How does a small protein get a grip on a surface where oily side chains sit among charged ones? This site on an oxidoreductase offers a short helix, a strand and neighboring loops, with leucines set close to acidic residues. A binder has to cover the nonpolar parts while finding partners for any polar groups it cuts off from water.

The target sequence: MTNGTRLKILSTSEHLADEVENATLLPNDADPTTLADRIETIARIDLHFPDFTDGRAYSQAYLLRRRLGFKGDLRATGDVLIDQLVQMQRTGFSSAVLKDGVDPADAKRQFERFPGYYQADAEKTNEKPEPT

The starting binder, a nanobody: QVQLVESGGGSVQAGGSLRLSCAASGYTISNYVFAWFRQAPGKGDERVAVIRVRLGETNYADSVKGRFTISQDNAKNTVYLQMNSLKPEDTALYYCASAPETRISRSGYNWGQGTQVTVSS

Here is the predicted structure of the unmutated complex.
């Protein structure tokens, strides 16, 4: 039995203001295993969706969480839509930056109404979501 | 050793425009993140615009969205900030900063010296 892992939803302005020491942008065509030497020191990894249909960032996220054991903030950037947030959370993202023009408060309301994640919270367990 | 030199600041009346330049030397900008910061009297630093040069991806603070545009010219190794519809509250010391895209850390930024922008009523 799993419970939902919260996905922090940000506007582009909130993302800009969210300064952390030691963030890494990993381009969509880059091999995440190149981060292995310093994976434990990175506070946030920003992955990039050049188009919402591009699956490479999902593959990168899976490798970072499952193979490299990255525990920090894994953030989705680029062409990020509300309809993708559930898949992003299931893949291992911990935050997502919505495209300009999408209201983060509205996105949070819509995301929180997705049935799969509220079912996990109702059981009051704090297990990680299954990878997809 | 990397070096950033800002230019283009000055005084302008409200509603006016200015274009700031941040010329980089000692490296090529292509795999760097650039940011424009401003510091107004009595306020802390504000990061107003960011560009990820390789991706061309930009982000803006809400206070400047629609009025400011960050851009790049890789041939001139320069990053720009086009500031339109300027307001008195935009008065500040503006400065640019850069970091490698693979290690974005405020403590590791290369900073320019800054250029003053003054917007009068």
């Amino acid at each position: 039995m799993t419970n939902g892992t919260r996905l922090k939803i940000l506007s582009t302005s909130e993302h800009l203001a969210d300064e952390v020491e030691n963030a890494t942008l990993l381009p969509n065509d880059a091999d995440p295993t190149t981060l292995a030497d310093r994976i434990e020191t990175i506070a946030r990894i920003d992955l990039h969706f050049p188009d919402f249909t591009d699956g490479r960032a999902y593959s990168q996220a899976y490798l970072l969480r499952r193979r490299l054991g990255f525990k920090g903030d894994l953030r989705a950037t680029g062409d990020v839509l509300i309809d993708q947030l559930v898949q992003m959370q299931r893949t291992g993202f911990s935050s997502a930056v919505l495209k300009d023009g999408v209201d983060p408060a509205d996105a949070k309301r819509q995301f929180e109404r997705f049935p799969g994640y509220y079912q996990a919270d109702a059981e009051k367990t704090n297990e990680k979501p299954e990878p997809t | 050793q990397v070096q950033l030199v800002e230019s283009g600041g000055g005084s302008v009346q409200a509603g006016g425009s200015l274009r700031l330049s941040c010329a980089a030397s000692g490296y090529t900008i292509s795999n760097y993140v650039f940011a424009w910061f401003r510091q107004a009297p009595g306020k802390g630093d504000e990061r107003v615009a960011v560009i990820r040069v390789r991706l061309g991806e930009t982000n803006y603070a809400d206070s400047v969205k629609g009025r400011f545009t960050i851009s790049q010219d890789n041939a001139k190794n320069t990053v720009y900030l086009q500031m339109n519809s300027l307001k008195p509250e935009d008065t500040a010391l503006y400065y640019c900063a850069s970091a490698p895209e693979t290690r974005i850390s405020r403590s590791g930024y290369n900073w320019g010296q800054g250029t003053q922008v003054t917007v009068s009523s």

Numbering runs sequentially along each chain and follows no antibody scheme. All structures and binding effects here come from computer modelling, not from measurement.

At the start, the nanobody's CDR3 loop lies along the target strand around A23 and L25, CDR2 spans from target L16 to D29, and framework residues meet the helix. Each candidate is built from the current lead, the best design up to that point.

## Candidate 1: R52K and R103E

Problem: How does binding shift, if at all, with R52K in CDR2 and R103E in CDR3?

Solution: Predicted binding shifts sharply downward. Binder R52 originally rests against target L25 and forms a salt bridge with D46, while binder R103 lies against target R38. A glutamate might seem a better neighbor for that arginine, but the variant cannot be placed reliably, and neither replacement can be blamed alone. The starting design stays.

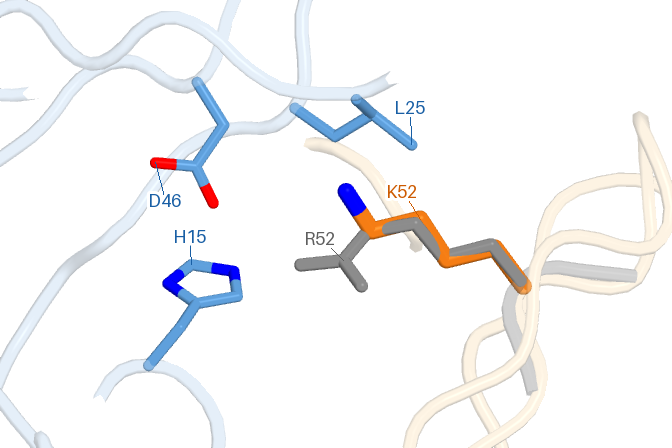
R52K overlaid on the earlier pose, with the old side chain gray, the new one orange, and target H15, L25 and D46 blue. In every panel, a dashed line is a polar contact in that particular model; the description keeps to bonds found in a majority of the models.

## Candidate 2: I104F

Problem: What does I104F in CDR3 do to binding?

Solution: It weakens predicted binding and is dropped. Binder I104 sits against target A23, and their backbones are hydrogen bonded. With phenylalanine, no dependable arrangement emerges. Perhaps the ring is too bulky for a spot where the backbones come so close.

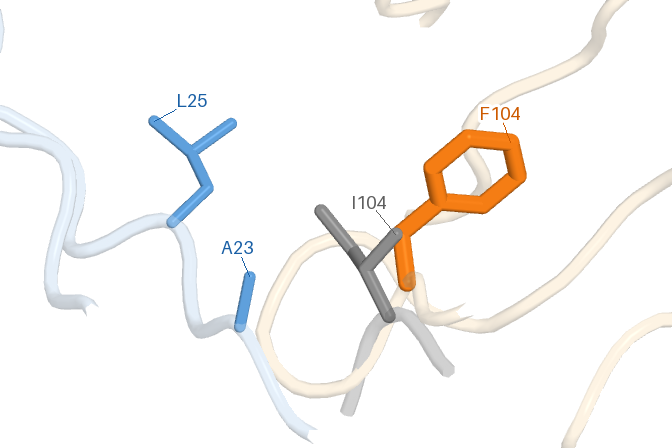
I104F overlaid on the earlier pose, beside target A23 and L25.

## Candidate 3: E101L

Problem: Is E101L in CDR3 a gain or a loss for binding?

Solution: A predicted gain, making this the current lead. Both residues touch target L25 and hydrogen bond with it backbone to backbone. Leucine probably suits that oily neighbor better than a charged glutamate does. The gain comes even though binder R52 loses its salt bridge to target D46 and binder S105 its hydrogen bond to target E21. R52 also escapes the nearby positive charge of target R44.

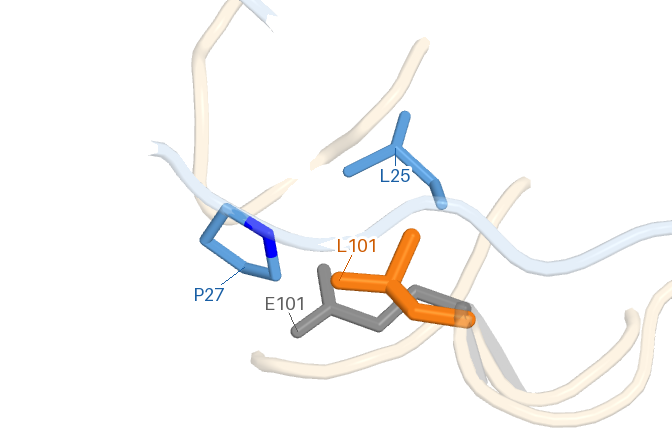
E101L beside target L25 and P27.

## Candidate 4: I104S

Problem: What's the likely effect of I104S?

Solution: A large loss in modelled binding, so isoleucine stays. In the current lead, I104 bonds to the backbone of target N22 and A23 and nestles against A23. Serine has the same backbone groups, yet the variant finds no convincing position. That suggests the nonpolar side chain helps hold the pairing together.

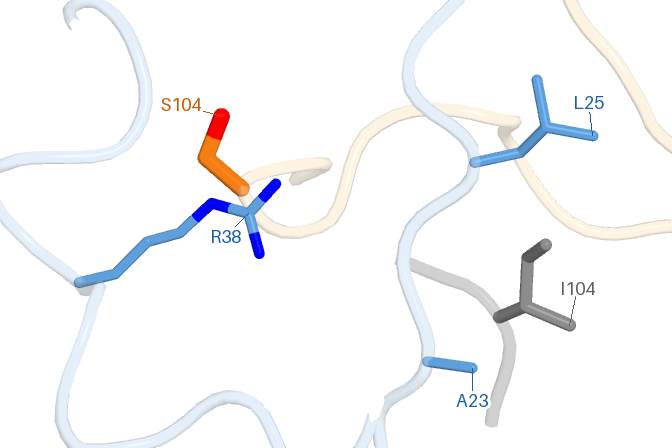
I104S overlaid on the earlier pose, near target A23, L25 and R38.

## Candidate 5: N59Q

Problem: What is the net effect of N59Q in CDR2?

Solution: A large net loss is predicted, and the replacement is dropped. Binder N59 leans on L16 of the target helix, whereas the glutamine variant has no trustworthy placement. Glutamine carries the same amide just one carbon farther out, and the contacts don't explain so large an effect.

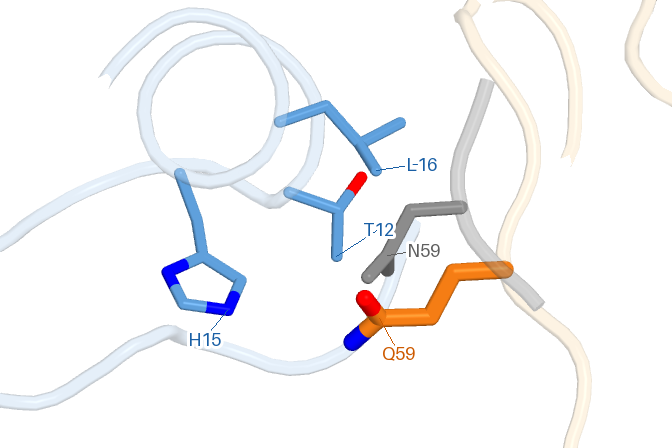
N59Q beside target T12, H15 and L16.

## Candidate 6: N59L and S107A

Problem: How does binding shift with N59L in CDR2 and S107A in CDR3?

Solution: The prediction hardly shifts, and neither is kept. Leucine extends position 59's contact from target L16 to T12 and H15, while alanine gives up S107's hydrogen bonds to target E21. Elsewhere, binder R52 regains its salt bridge to target D46, and binder S105 loses a bond to the backbone of target N22. Gains and losses may cancel, or all may be minor.

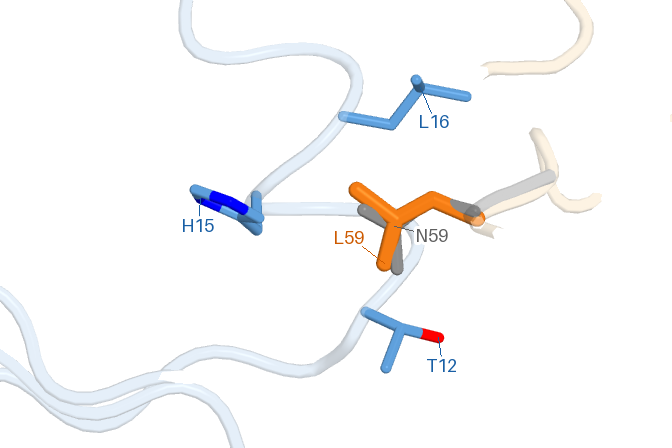
N59L beside target T12, H15 and L16.

## Candidate 7: R52Y

Problem: What does R52Y in CDR2 do to binding?

Solution: It greatly strengthens predicted binding and joins E101L in the current lead. The arginine touches target L25 and hydrogen bonds to H15. Tyrosine keeps only the L25 contact, while binder S105 recovers its bond to target E21. A neutral aromatic ring plausibly covers the leucine better than a flexible, charged side chain that is costly to pull from water.

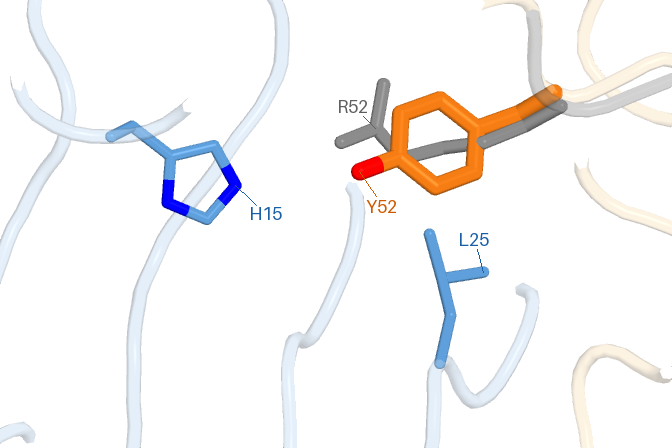
R52Y beside target H15 and L25.

## Candidate 8: I104L and S107A

Problem: Is the CDR3 pair I104L and S107A a gain or a loss?

Solution: Seemingly a loss, as modelled, so both are dropped. Leucine touches target A23 and T24 and keeps the backbone bond to A23, but loses the one to N22. Hydrogen bonds from binder positions 105 and 107 to target E21 and N22 also vanish. The loop appears to loosen, though the effects of the replacements can't be separated.

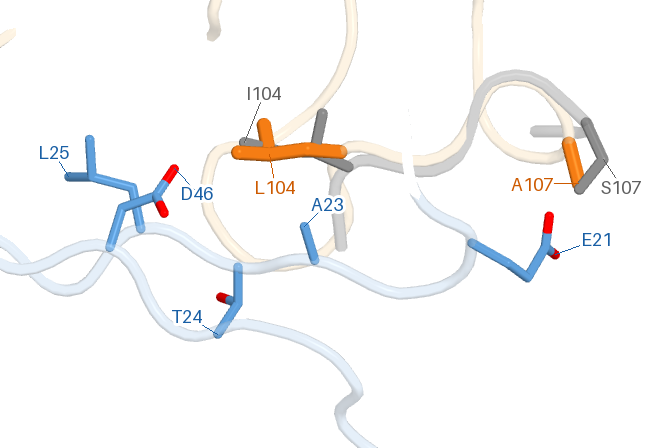
I104L and S107A with target E21, A23, T24, L25 and D46.

## Candidate 9: R103V

Problem: What's the likely effect of R103V in CDR3?

Solution: No real change is expected, and the current lead stands. By now binder R103 only grazes target N22 and A23, and valine brushes those residues and R38 just as lightly. At target E21, a bond from the backbone of binder R106 appears as one from S105 disappears. The arginine at 103 seems to contribute little here.

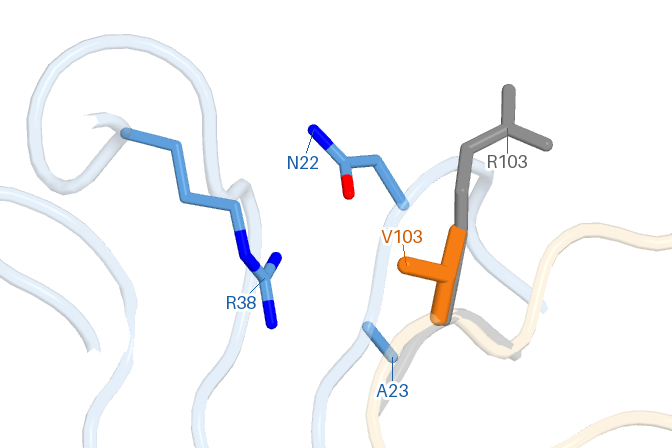
R103V near target N22, A23 and R38.

## Candidate 10: R103K

Problem: What is the net effect of giving the current lead R103K?

Solution: No net effect is predicted, so arginine stays. Lysine preserves both the positive charge and the glancing contact with target N22 and A23, which fits a position with room for different side chains.

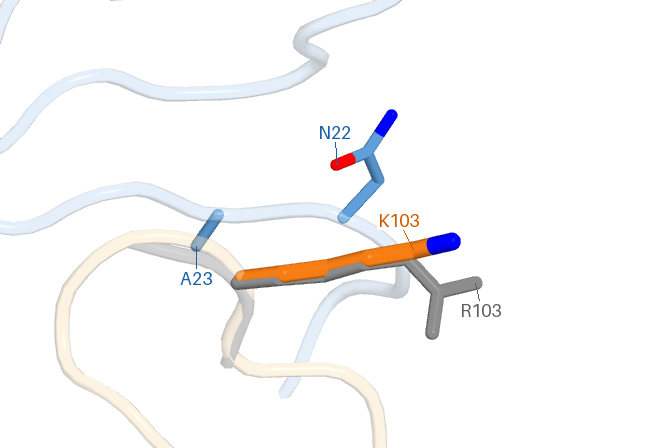
R103K near target N22 and A23.

## Candidate 11: N59M

Problem: How does binding shift, if at all, with N59M?

Solution: Computed binding stays about level, and methionine is not kept. Binder N59 now only skims target T12, H15 and L16, while methionine settles against H15. Meanwhile CDR3 loses bonds to target N22 and rearranges those to E21. Since this long side chain is tolerated, length alone is unlikely to explain the glutamine result.

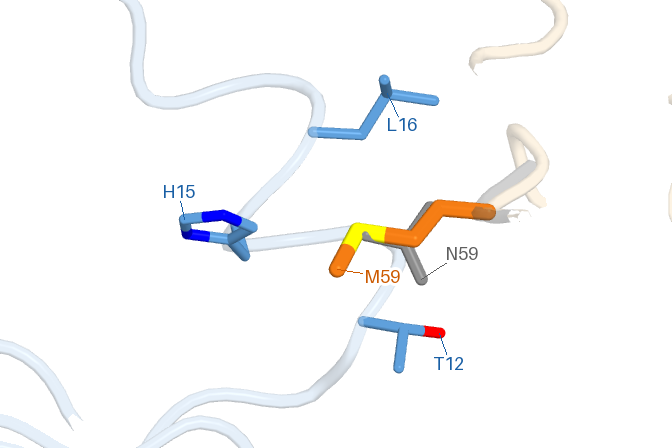
N59M beside target T12, H15 and L16.

## Candidate 12: L101E and G108S

Problem: What do L101E and G108S, both in CDR3, do to binding?

Solution: They weaken predicted binding and are discarded. Position 101 keeps its contacts with target L25, and neither residue at 108 holds on to the target. Binder S105 loses its bond to target N22, and S107's backbone releases target E21. Putting a charge back beside L25 is a likely cost, mirroring E101L, but losing a flexible glycine may matter too.

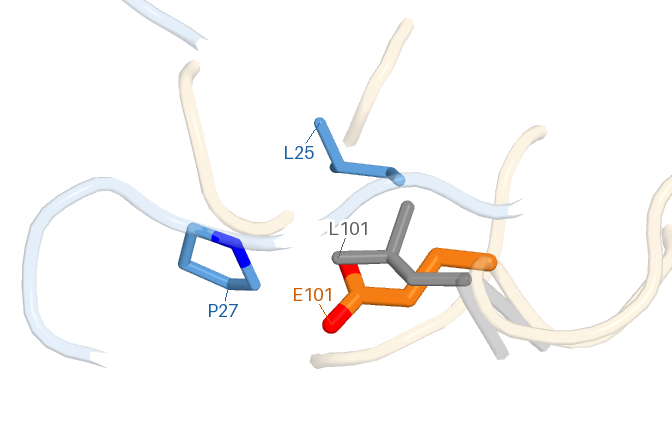
L101E beside target L25 and P27.

## Candidate 13: I104A

Problem: Is I104A a gain or a loss for binding?

Solution: A large predicted loss, so isoleucine stays. Alanine scarcely reaches target A23, and the position's backbone bonds to N22 and A23 disappear. Binder S105 and S107 shed hydrogen bonds too. The isoleucine side chain probably seats this whole stretch of CDR3 against the target strand.

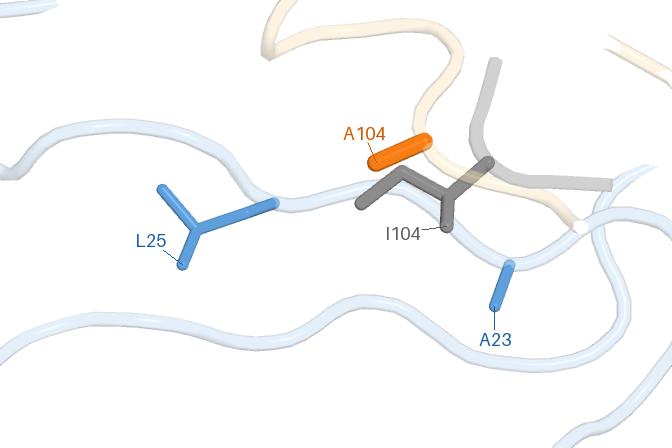
I104A beside target A23 and L25.

## Candidate 14: R54W

Problem: What's the likely effect of R54W in CDR2?

Solution: A steep loss in computed binding, leaving the current lead unchanged. Binder R54 lies along target P27 and forms a salt bridge with D29. Tryptophan cannot supply that charge, and the variant's position on the target is uncertain. The missing salt bridge, the added bulk or both could be responsible.

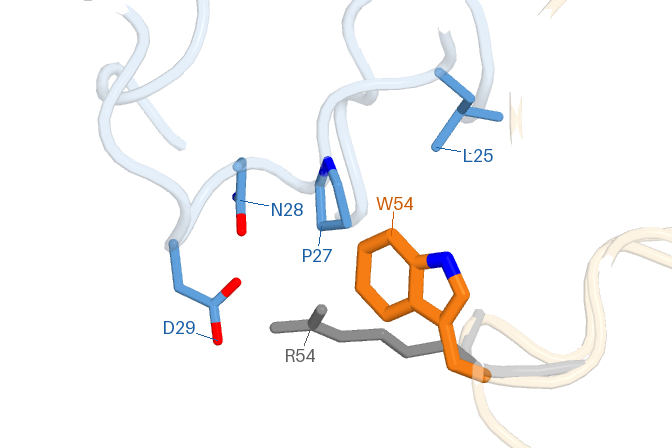
R54W overlaid on the earlier pose, near target L25, P27, N28 and D29.

## Candidate 15: R54K and L55H

Problem: What is the net effect of R54K with L55H in CDR2?

Solution: A large net loss is predicted, and neither is kept. In the current lead, R54 pairs with target D29, while L55 fits against target L25, P27 and H48. The variant yields no reliable complex. Lysine keeps the charge with less reach, and histidine brings polarity to a largely nonpolar patch, so either could contribute.

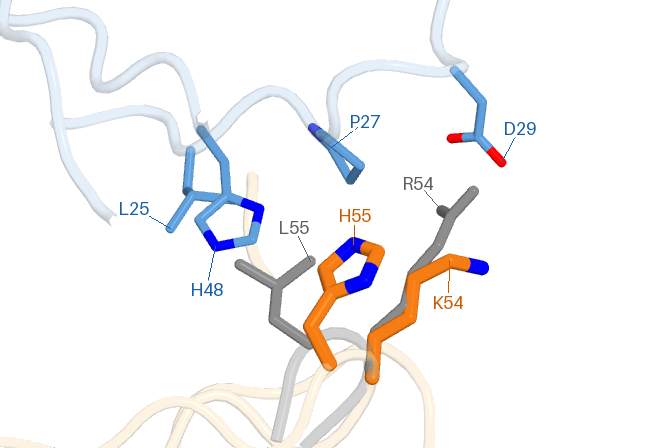
R54K and L55H overlaid on the earlier pose, near target L25, P27, D29 and H48.

## Candidate 16: L55S

Problem: How does binding shift with L55S alone?

Solution: Modelled binding shifts far downward, so serine is dropped. Where leucine rests against target L25, P27 and H48, the serine variant cannot be positioned with any certainty. A small polar side chain presumably leaves that patch poorly covered.

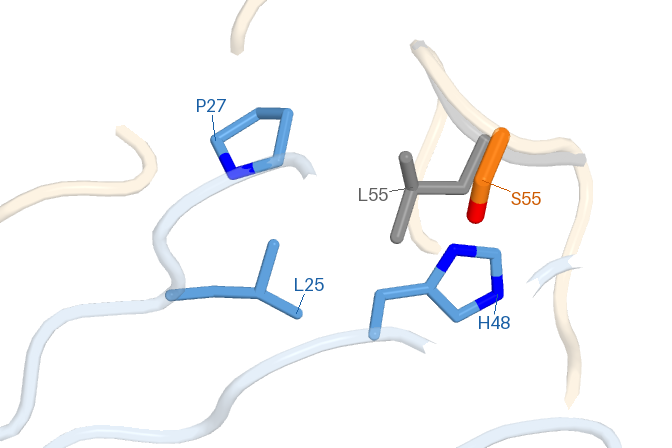
L55S overlaid on the earlier pose, near target L25, P27 and H48.

## Candidate 17: R106H and Y109W

Problem: What do R106H and Y109W in CDR3 do to binding?

Solution: They severely weaken predicted binding and are dropped. Binder R106's salt bridge to target E19 becomes a hydrogen bond from the mostly neutral histidine, and position 109 loses its faint touch on E19. The loop's bonds to target N22 also go, and those to E21 rearrange. The lost charge pair is a plausible cause, but neither replacement is tested alone.

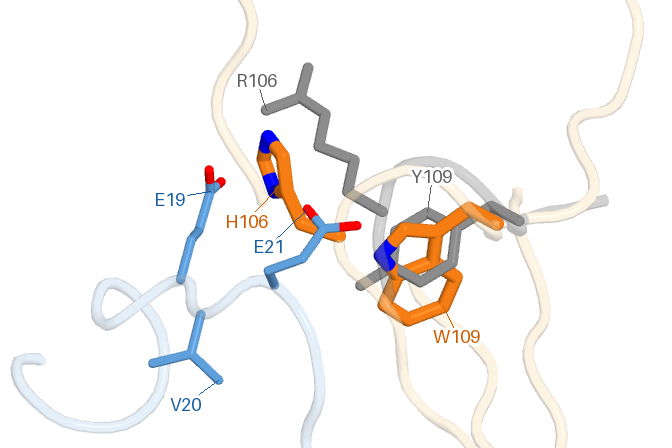
R106H and Y109W near target E19, V20 and E21.

## Candidate 18: L55V and R103F

Problem: Is L55V in CDR2 with R103F in CDR3 a gain or a loss?

Solution: A predicted gain, and both are kept. Valine maintains leucine's contacts with target L25, P27 and H48. Phenylalanine rests against target N22, which arginine only brushes. A compact nonpolar residue at 55, fuller contact at 103 or both may account for the improvement.

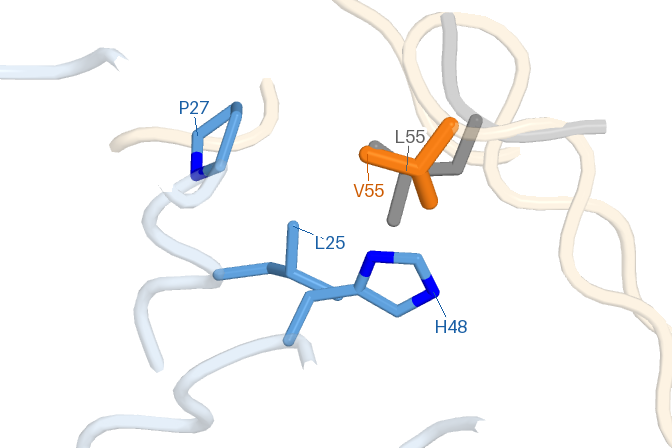
L55V beside target L25, P27 and H48.

## What this target wants

The best design overall is candidate 18, carrying R52Y, L55V, E101L and R103F. Its interface is modelled with confidence, and its predicted binding is far better than that of the starting nanobody.

Its sequence: QVQLVESGGGSVQAGGSLRLSCAASGYTISNYVFAWFRQAPGKGDERVAVIYVRVGETNYADSVKGRFTISQDNAKNTVYLQMNSLKPEDTALYYCASAPLTFISRSGYNWGQGTQVTVSS

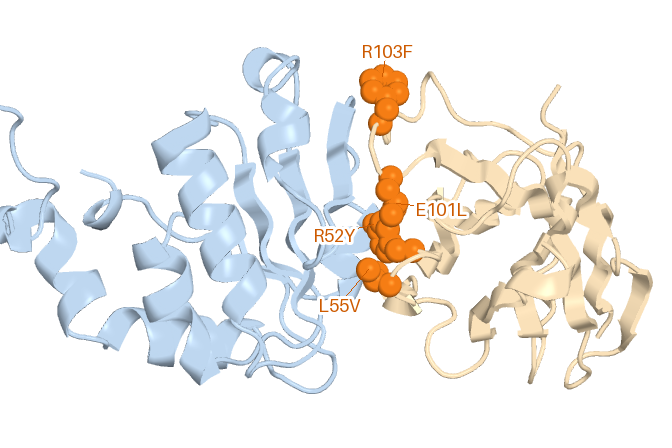
The final complex, with the target pale blue, the binder pale orange, and side chains that differ from the start as orange spheres.

The predictions favor uncharged, largely nonpolar side chains around target L25: tyrosine at binder position 52, leucine at 101, and valine or leucine at 55. Along the target strand they favor isoleucine at binder 104, which appears to support the backbone pairing with target N22 and A23.

Charge is favored where it has a steady partner, with binder R54 facing target D29 and binder R106 facing target E19. Binder S105 and S107 add hydrogen bonds to target E21. Framework residues R47, D62 and K65 engage the target helix, though no candidate tests them.

Binder position 103 is more forgiving, accepting arginine, lysine, valine and, alongside L55V, phenylalanine. Position 59 tolerates methionine and, alongside S107A, leucine, but not glutamine.

The predictions argue against shrinking or enlarging binder I104, and against serine at 55, tryptophan at 54 or glutamate at 101. Even conservative replacements at 54, 104 and 106 deserve caution, although that evidence comes only from paired changes.